A binder to this site on an acylphosphatase from Hyphomicrobiales faces a mixed chemical problem. A helix, a short loop and a strand place greasy side chains beside charged ones and exposed backbone groups, and any polar group that loses its water needs a new partner.

Target sequence: MTLSRQSELRERLTILGDVNSASFVPWIRRHADKLGLSQDFFHVDAKRIELEVVGPVELIDMLEVGCLLGPIDVWVDEIQRRIVDAADTRCDTASDMMPFI

Starting nanobody (VHH) sequence: QVQLQESGGGLVQPGGSLRLSCAASGFTIPISAMSWVRQAPGEGREWVSSIIARIGFTYYADSVKGRFTIARDNVKNTLYLLMDSLKSDDTAVYYCARGPPNRLDRASWGQGTQVTVSS

Co-folded model of the target and the binder:
Amino acid sequence: MTLSRQSELRERLTILGDVNSASFVPWIRRHADKLGLSQDFFHVDAKRIELEVVGPVELIDMLEVGCLLGPIDVWVDEIQRRIVDAADTRCDTASDMMPFI
Amino acid sequence: QVQLQESGGGLVQPGGSLRLSCAASGFTIPISAMSWVRQAPGEGREWVSSIIARIGFTYYADSVKGRFTIARDNVKNTLYLLMDSLKSDDTAVYYCARGPPNRLDRASWGQGTQVTVSS
Repeated sequence: MTLSRQSELRERLTILGDVNSASFVPWIRRHADKLGLSQDFFHVDAKRIELEVVGPVELIDMLEVGCLLGPIDVWVDEIQRRIVDAADTRCDTASDMMPFI
Repeated sequence: QVQLQESGGGLVQPGGSLRLSCAASGFTIPISAMSWVRQAPGEGREWVSSIIARIGFTYYADSVKGRFTIARDNVKNTLYLLMDSLKSDDTAVYYCARGPPNRLDRASWGQGTQVTVSS
């Protein structure tokens, strides 16, 4: 399967609640993997988890639903989503070869 | 702080309809899980319906499927329960709750609104 990075969104998810559980971050990783979403965690504590995911918006929607239902040992108050600027337009050789124009 | 205020209950005949409302403050309904729960006299609380996440997935108890519709108005930050084909068994206090159906033990609750279905 060829991953099309141009058709994908990067979104920052902030999960707020009582999320101090050894099982929740592994649960999130497993579900994101099953959905084909890439993931990077930026903050994890008892009240807040922040991660960025990359993929089709429909699959990010499914991850959000899953996190709101979550494992029984966590409580999720809300999930905030923000589209992150994907301004890292892949700087490849063509982009680098234009400095003299 | 989270606050939930239910309204719209009342007395109706069997087969009638009601629309319950729940005004929310202190949080944003579309980014949360929201539920309706009811409690008949002398009974425990019974989950009725939930709407989850920004996309708005809806879930219903078997006892109300096809008769009740959960909805929300994101501009007014208000949750609704549209009840049709009401039966005497639907008589209860109806509560709006912030929480998914599997974690209502820790949910924030409103004060409830009485629905009475009698001939």

Structures and binding changes alike are computed, not measured, and reflect how a structure prediction model rates each variant's interface. Numbering runs sequentially along each chain, without an antibody scheme.

At the start, the binder's CDR1 lies against the target strand, CDR2 covers the helix, and CDR3 reaches the loop and strand around target Trp75. Each candidate is built from, and compared with, the best variant so far, called the working design. Swaps always refer to binder residues.

## Candidate 1: CDR1

Ile31→Arg is predicted to bind more tightly and becomes the working design. Isoleucine rests against target Glu78 and makes a backbone-to-backbone hydrogen bond with target Ile79. Arginine keeps both contacts, adds a salt bridge to Glu78 and reaches target Gln80. A long, positive side chain probably suits this acidic neighbor better than plain hydrocarbon.

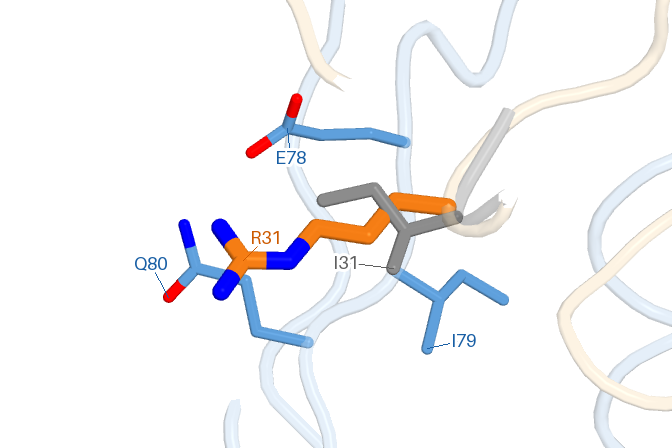
Ile31→Arg beside target Glu78, Ile79 and Gln80, with the old side chain gray, the new one orange and target residues blue. Throughout, dashed lines are the polar contacts of just the one model drawn; only those that persist from model to model count as bonds in the text.

## Candidate 2: CDR1 and CDR3

Phe27→Arg/Arg103→Trp ranks far lower, and the model cannot place the binder reliably. Phe27 only grazes target Glu78, whereas Arg103 hydrogen-bonds to the backbone of target Pro71 and Val74. A rigid indole may be unable to replace those bonds, but either swap could be responsible.

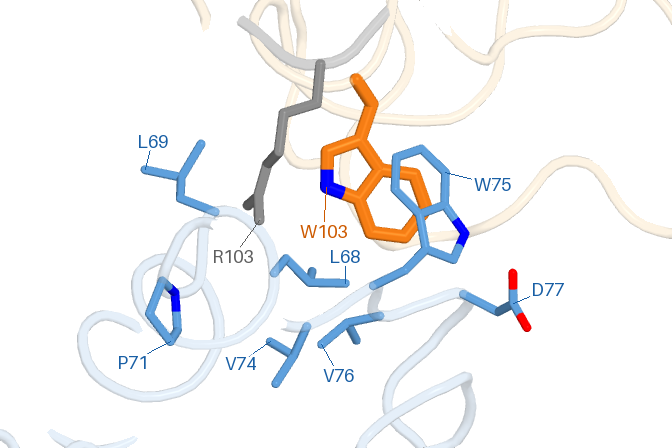
Arg103→Trp, laid onto the earlier design's pose, near target Pro71, Val74 and Trp75.

## Candidate 3: CDR2

Arg54→Glu is strongly disfavored by the calculation, which finds no dependable binding geometry. Arginine forms a salt bridge with target Asp61 and lies against target Arg81 despite their like charges. Glutamate might seem a natural partner for Arg81, but repulsion from the nearby acids plausibly matters more.

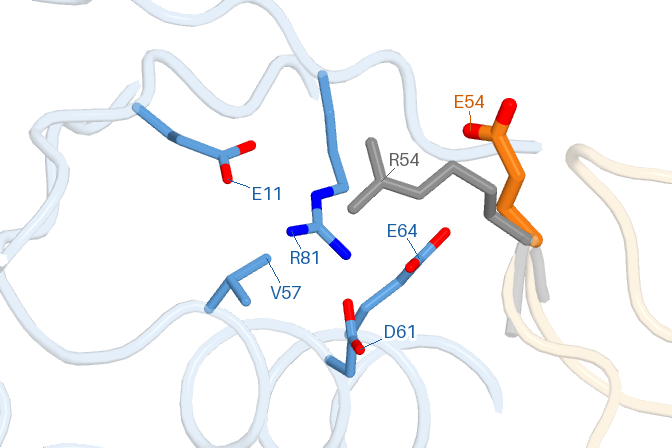
Arg54→Glu among target Glu11, Asp61, Glu64 and Arg81.

## Candidate 4: CDR2

With Ile55→Ala, predicted affinity is much higher, and the swap is kept. Alanine touches target Asp61, as isoleucine does, but its neighbors gain contacts. Binder Arg54 adds a salt bridge to target Glu11 and a backbone hydrogen bond to target Glu64, while binder Phe57 meets Asp61. Removing bulk seems to let the loop settle against the helix.

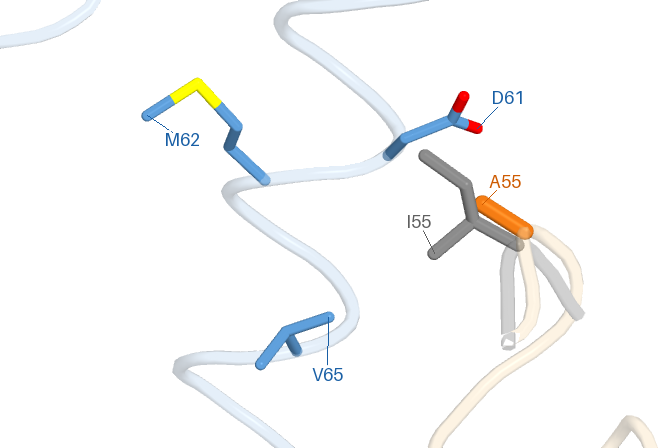
Ile55→Ala beside target Asp61, Met62 and Val65.

## Candidate 5: CDR2 and CDR3

Tyr59→Val/Pro100→Gln is predicted to bind more weakly. Position 59 loses a glancing contact with target Val65. Glutamine stays against target Trp75 and adds hydrogen bonds to the backbone of target Leu69 and Val76. However, binder Arg54 and Phe57 lose their new contacts with Glu64 and Asp61 on the helix, which may outweigh that gain.

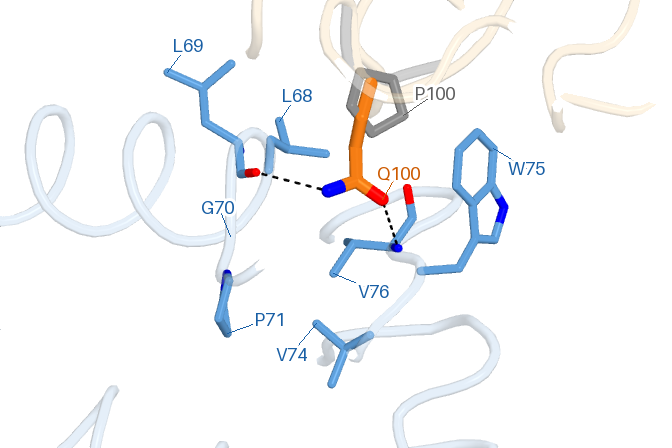
Pro100→Gln near target Leu69, Trp75 and Val76.

## Candidate 6: CDR3

Arg98→Glu is predicted to destabilize the complex greatly. Arginine lies against target Asp77 and pairs with target Glu78, while glutamate scarcely reaches Asp77. Binder Arg31 also loses its backbone bond to target Ile79 and its contact with target Gln80, suggesting that charge repulsion loosens the fit along the strand.

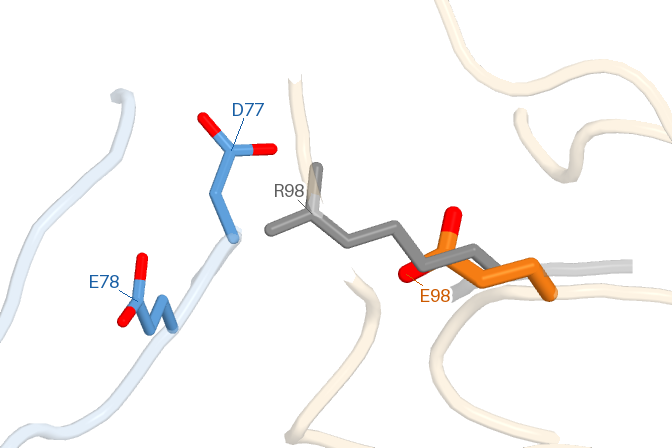
Arg98→Glu facing target Asp77 and Glu78.

## Candidate 7: CDR2

Arg54→Pro ranks far lower, with no trustworthy placement on the target. Proline has no charge to pair with target Glu11 and Asp61. It also restricts the backbone and lacks an amide hydrogen, which could compromise the backbone bond to target Glu64.

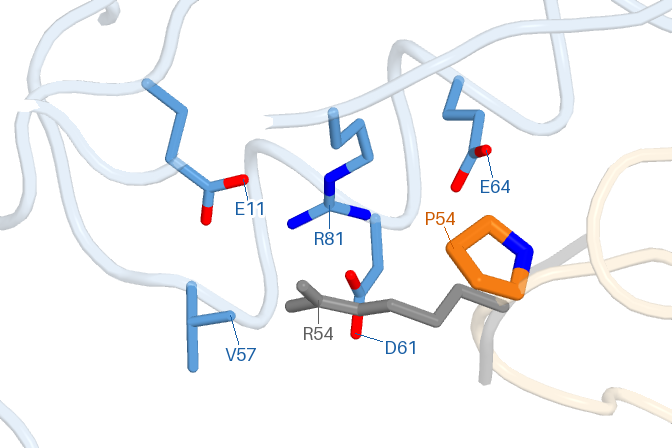
Arg54→Pro near target Glu11, Asp61 and Glu64.

## Candidate 8: CDR1 and CDR3

Predicted affinity is much lower for Arg31→Gln/Ala107→Val. Glutamine preserves the backbone bond to target Ile79 but gives up the salt bridge and packing with target Glu78. Valine makes fuller contact with target Trp75, while CDR2 loses contacts on the helix. The missing charge is a plausible cause, though this pair alone cannot establish it.

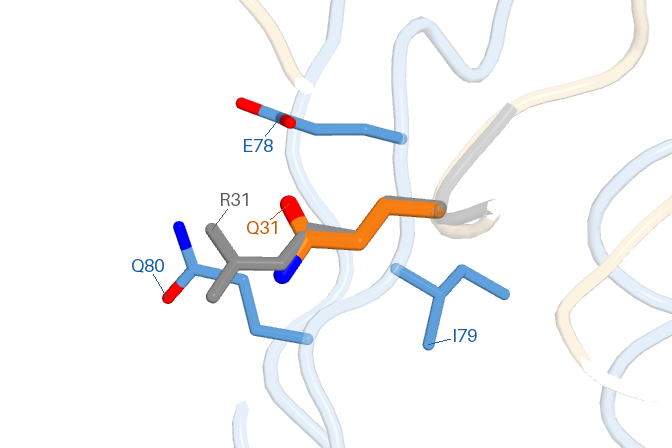
Arg31→Gln beside target Glu78, Ile79 and Gln80.

## Candidate 9: CDR2

Arg54→Asn is predicted to bind far more weakly. The backbone bond to target Glu64 survives, but the salt bridges to target Glu11 and Asp61 disappear, along with packing against target Arg81. A short, neutral amide apparently cannot replace arginine's reach and charge.

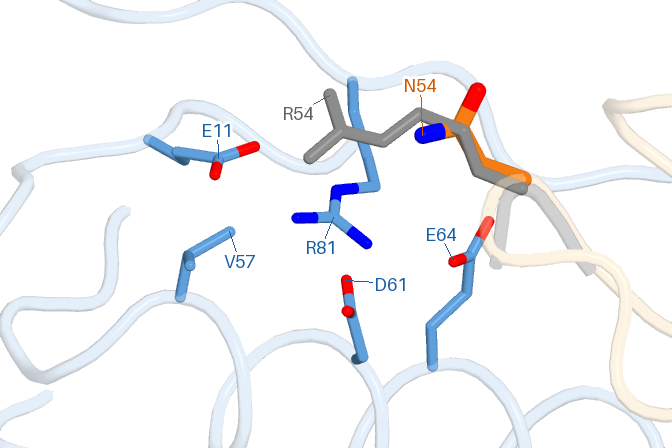
Arg54→Asn among target Glu11, Asp61, Glu64 and Arg81.

## Candidate 10: CDR3

Arg103→Lys is favored by the calculation and joins the working design. Both side chains lie against target Ile72 and Trp75. Where arginine now hydrogen-bonds only to the backbone of target Val74, lysine also engages that of Leu69, Gly70 and Pro71. Its compact ammonium group probably fits better among the carbonyl oxygens at the helix's end.

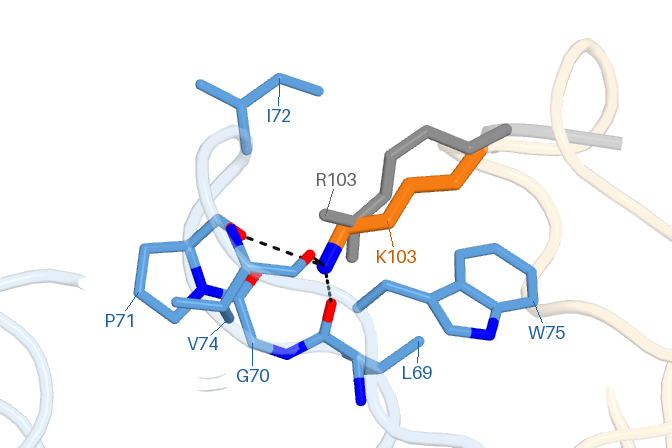
Arg103→Lys near target Leu69, Gly70, Pro71 and Val74.

## Candidate 11: CDR2

Ile52→Tyr ranks much lower. Isoleucine covers a hydrophobic patch formed by target Val65, Leu68 and Leu69. Tyrosine loses Leu68, and binder Arg54 loses its salt bridge to target Asp61. The large, polar-tipped ring may sit poorly enough to shift the surrounding loop.

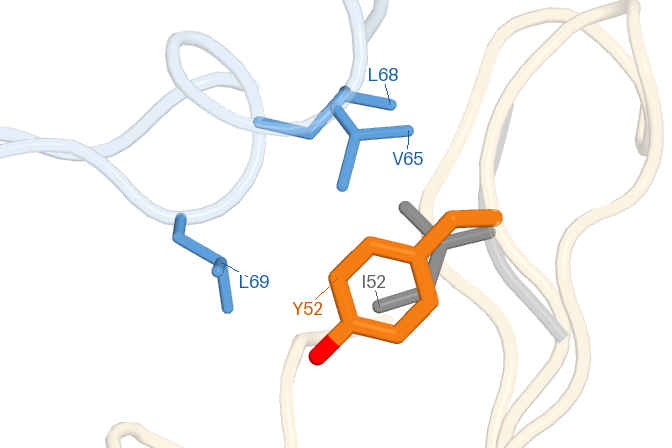
Ile52→Tyr over target Val65, Leu68 and Leu69.

## Candidate 12: CDR2

The calculation strongly disfavors Arg54→Asp. Of arginine's contacts, only the backbone bond to target Glu64 remains. Aspartate is short and brings negative charge toward target Glu11 and Asp61, although the asparagine result suggests that losing arginine is costly even without repulsion.

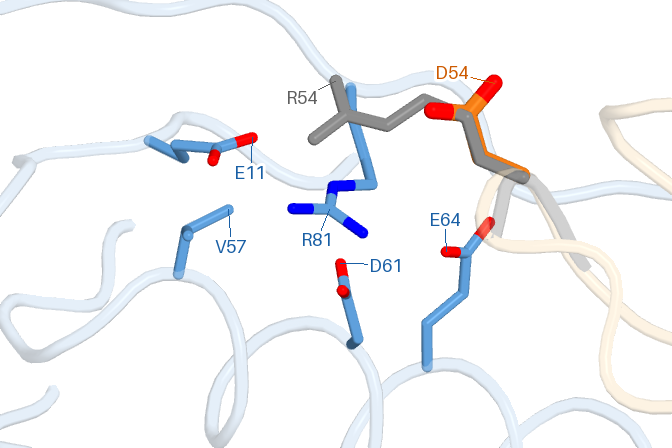
Arg54→Asp near target Glu11, Asp61 and Glu64.

## Candidate 13: CDR3

Ala107→Val leaves predicted affinity about unchanged and is not kept. Valine turns a marginal touch on target Trp75 into steady packing, with no evident benefit. This points to Arg31→Gln as the main liability in candidate 8, though the working design has since changed at position 103.

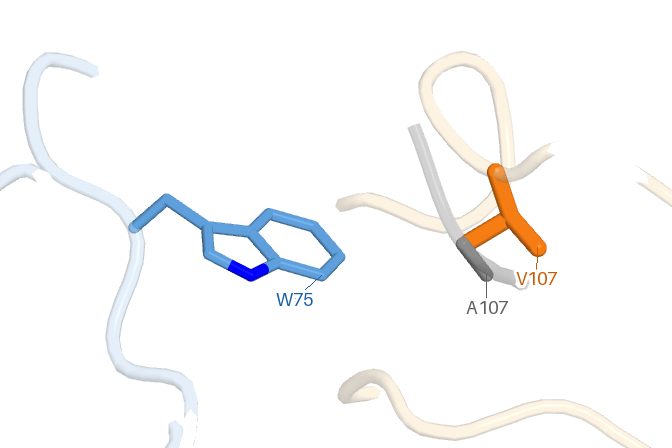
Ala107→Val beside target Trp75.

## Candidate 14: CDR1 and CDR2

Arg31→Asn/Arg54→Ser is predicted to bind more weakly. Both positions trade salt bridges for hydrogen bonds, asparagine with target Glu78 and serine with target Glu64 and Arg81. Partial compensation by these bonds may explain why the penalty is milder than for Arg54→Asn alone.

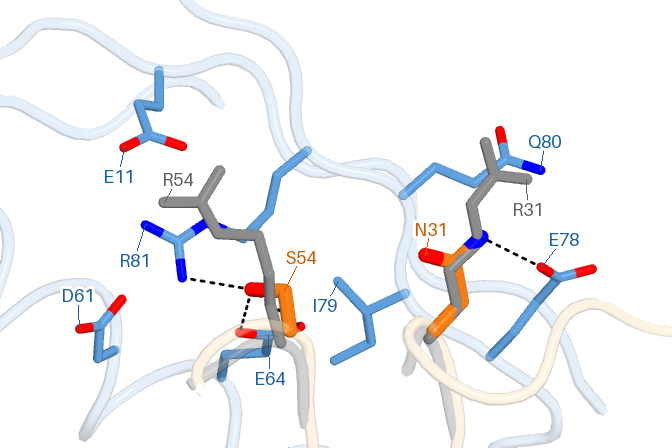
Arg31→Asn/Arg54→Ser with target Glu64, Glu78 and Arg81.

## Candidate 15: CDR2

Ala53→Gly/Arg54→Lys is predicted to stabilize the complex, and both swaps are carried forward. Glycine gives up alanine's packing against target Glu64 and Val65, only brushing the helix. Lysine keeps the Glu64 backbone bond and the contact with target Arg81, but lacks arginine's salt bridges. The contacts therefore do not explain the gain. Backbone freedom combined with retained positive charge might, but neither swap is tested alone.

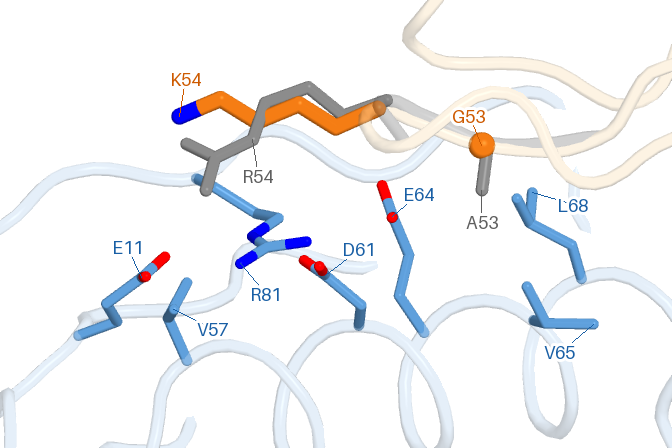
Ala53→Gly/Arg54→Lys near target Asp61, Glu64, Val65 and Arg81.

## Candidate 16: CDR1 and CDR2

Ser32→Tyr/Ile52→Phe has much lower predicted affinity. Tyrosine exchanges serine's hydrogen bond to the backbone of target Asp77 for packing and a bond to target Glu78. Phenylalanine still covers the hydrophobic patch. Some contacts appear elsewhere, but binder Arg31 and Arg98 lose packing on the strand. One or both rings may crowd the interface.

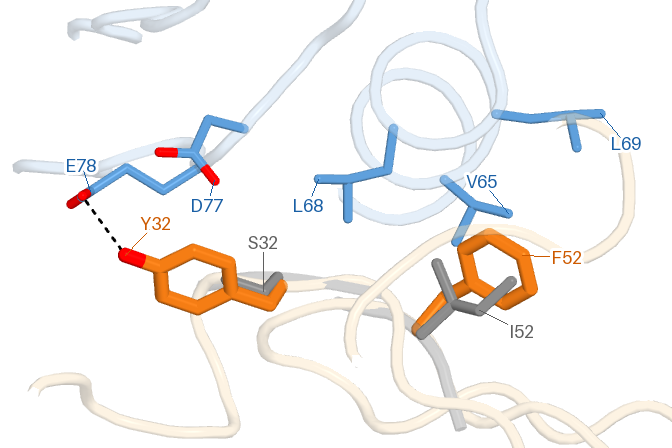
Ser32→Tyr/Ile52→Phe with target Val65, Leu68, Leu69, Asp77 and Glu78.

## Candidate 17: CDR1 and CDR3

Phe27→Tyr/Pro100→Leu ranks far lower. Either ring at position 27 merely skims target Glu78. Proline touches target Leu69 and Trp75, whereas leucine keeps only Leu69. Despite gains elsewhere, binder Ile52 and Pro101 lose Leu69, and binder Ser32 loses its bond to the target backbone. Proline may help shape CDR3, though the swaps are not separated.

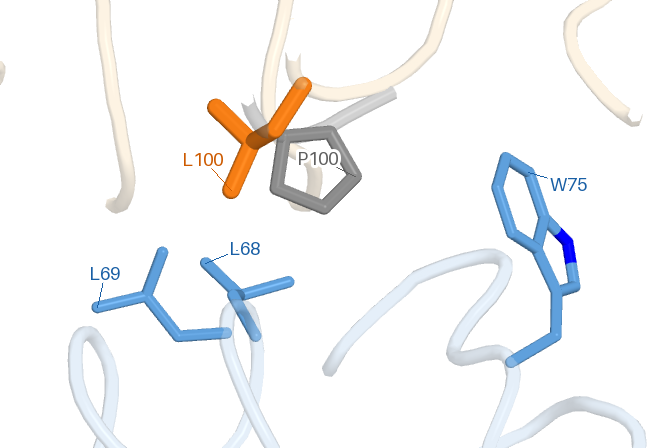
Pro100→Leu near target Leu68, Leu69 and Trp75.

## Candidate 18: CDR3

Arg98→Ser is disfavored by the calculation. Arginine's packing and salt bridge, now with target Asp77, give way to a faint touch on target Trp75. Binder Ser32 loses its bond to Asp77, although binder Asn102 gains one to the backbone of target Leu69. Removing this charge appears less costly than reversing it.

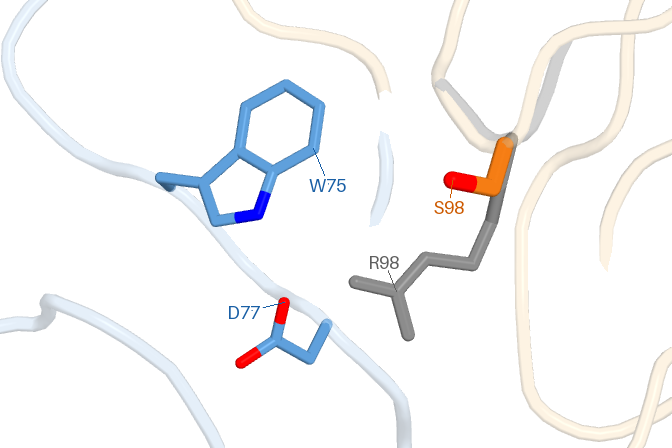
Arg98→Ser beside target Trp75 and Asp77.

The best design overall is candidate 15, which carries Ile31→Arg/Ala53→Gly/Arg54→Lys/Ile55→Ala/Arg103→Lys. It ranks far higher than the start, and its interface is predicted with confidence.

Final sequence: QVQLQESGGGLVQPGGSLRLSCAASGFTIPRSAMSWVRQAPGEGREWVSSIIGKAGFTYYADSVKGRFTIARDNVKNTLYLLMDSLKSDDTAVYYCARGPPNKLDRASWGQGTQVTVSS

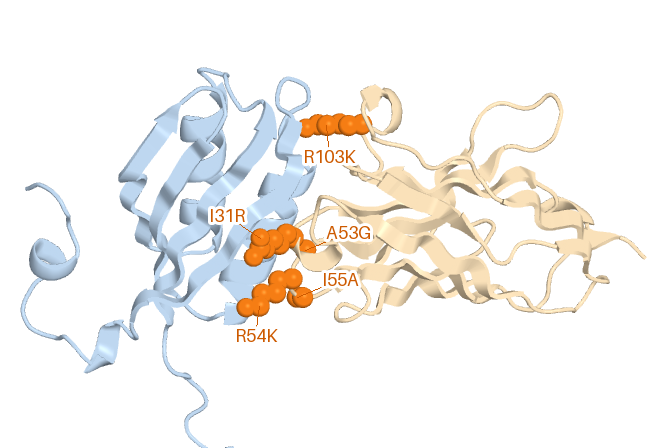
The whole final complex, with the target pale blue, the binder pale orange and side chains that differ from the start as orange spheres.

For this target, the predictions favor positive side chains around a closely fitted hydrophobic center. Binder Arg31 and Arg98 pair with Glu78 and Asp77 on the target strand, and binder Lys103 meets the backbone carbonyls where the helix ends. Binder position 54 does best with a long, positive side chain, even without a direct salt bridge. In the center, binder Ile52 covers target Val65, Leu68 and Leu69, while binder Pro100 spans Leu69 and Trp75. Small binder residues complete the fit, most clearly Ala55, with Ser32 and Gly53, like Pro100, supported only by paired swaps.

The predictions argue against acidic or neutral replacements at 54 and 98, loss of the charge at 31, and aromatic rings at 52. They also caution against judging a swap by its own new contacts, since it may cost its neighbors theirs.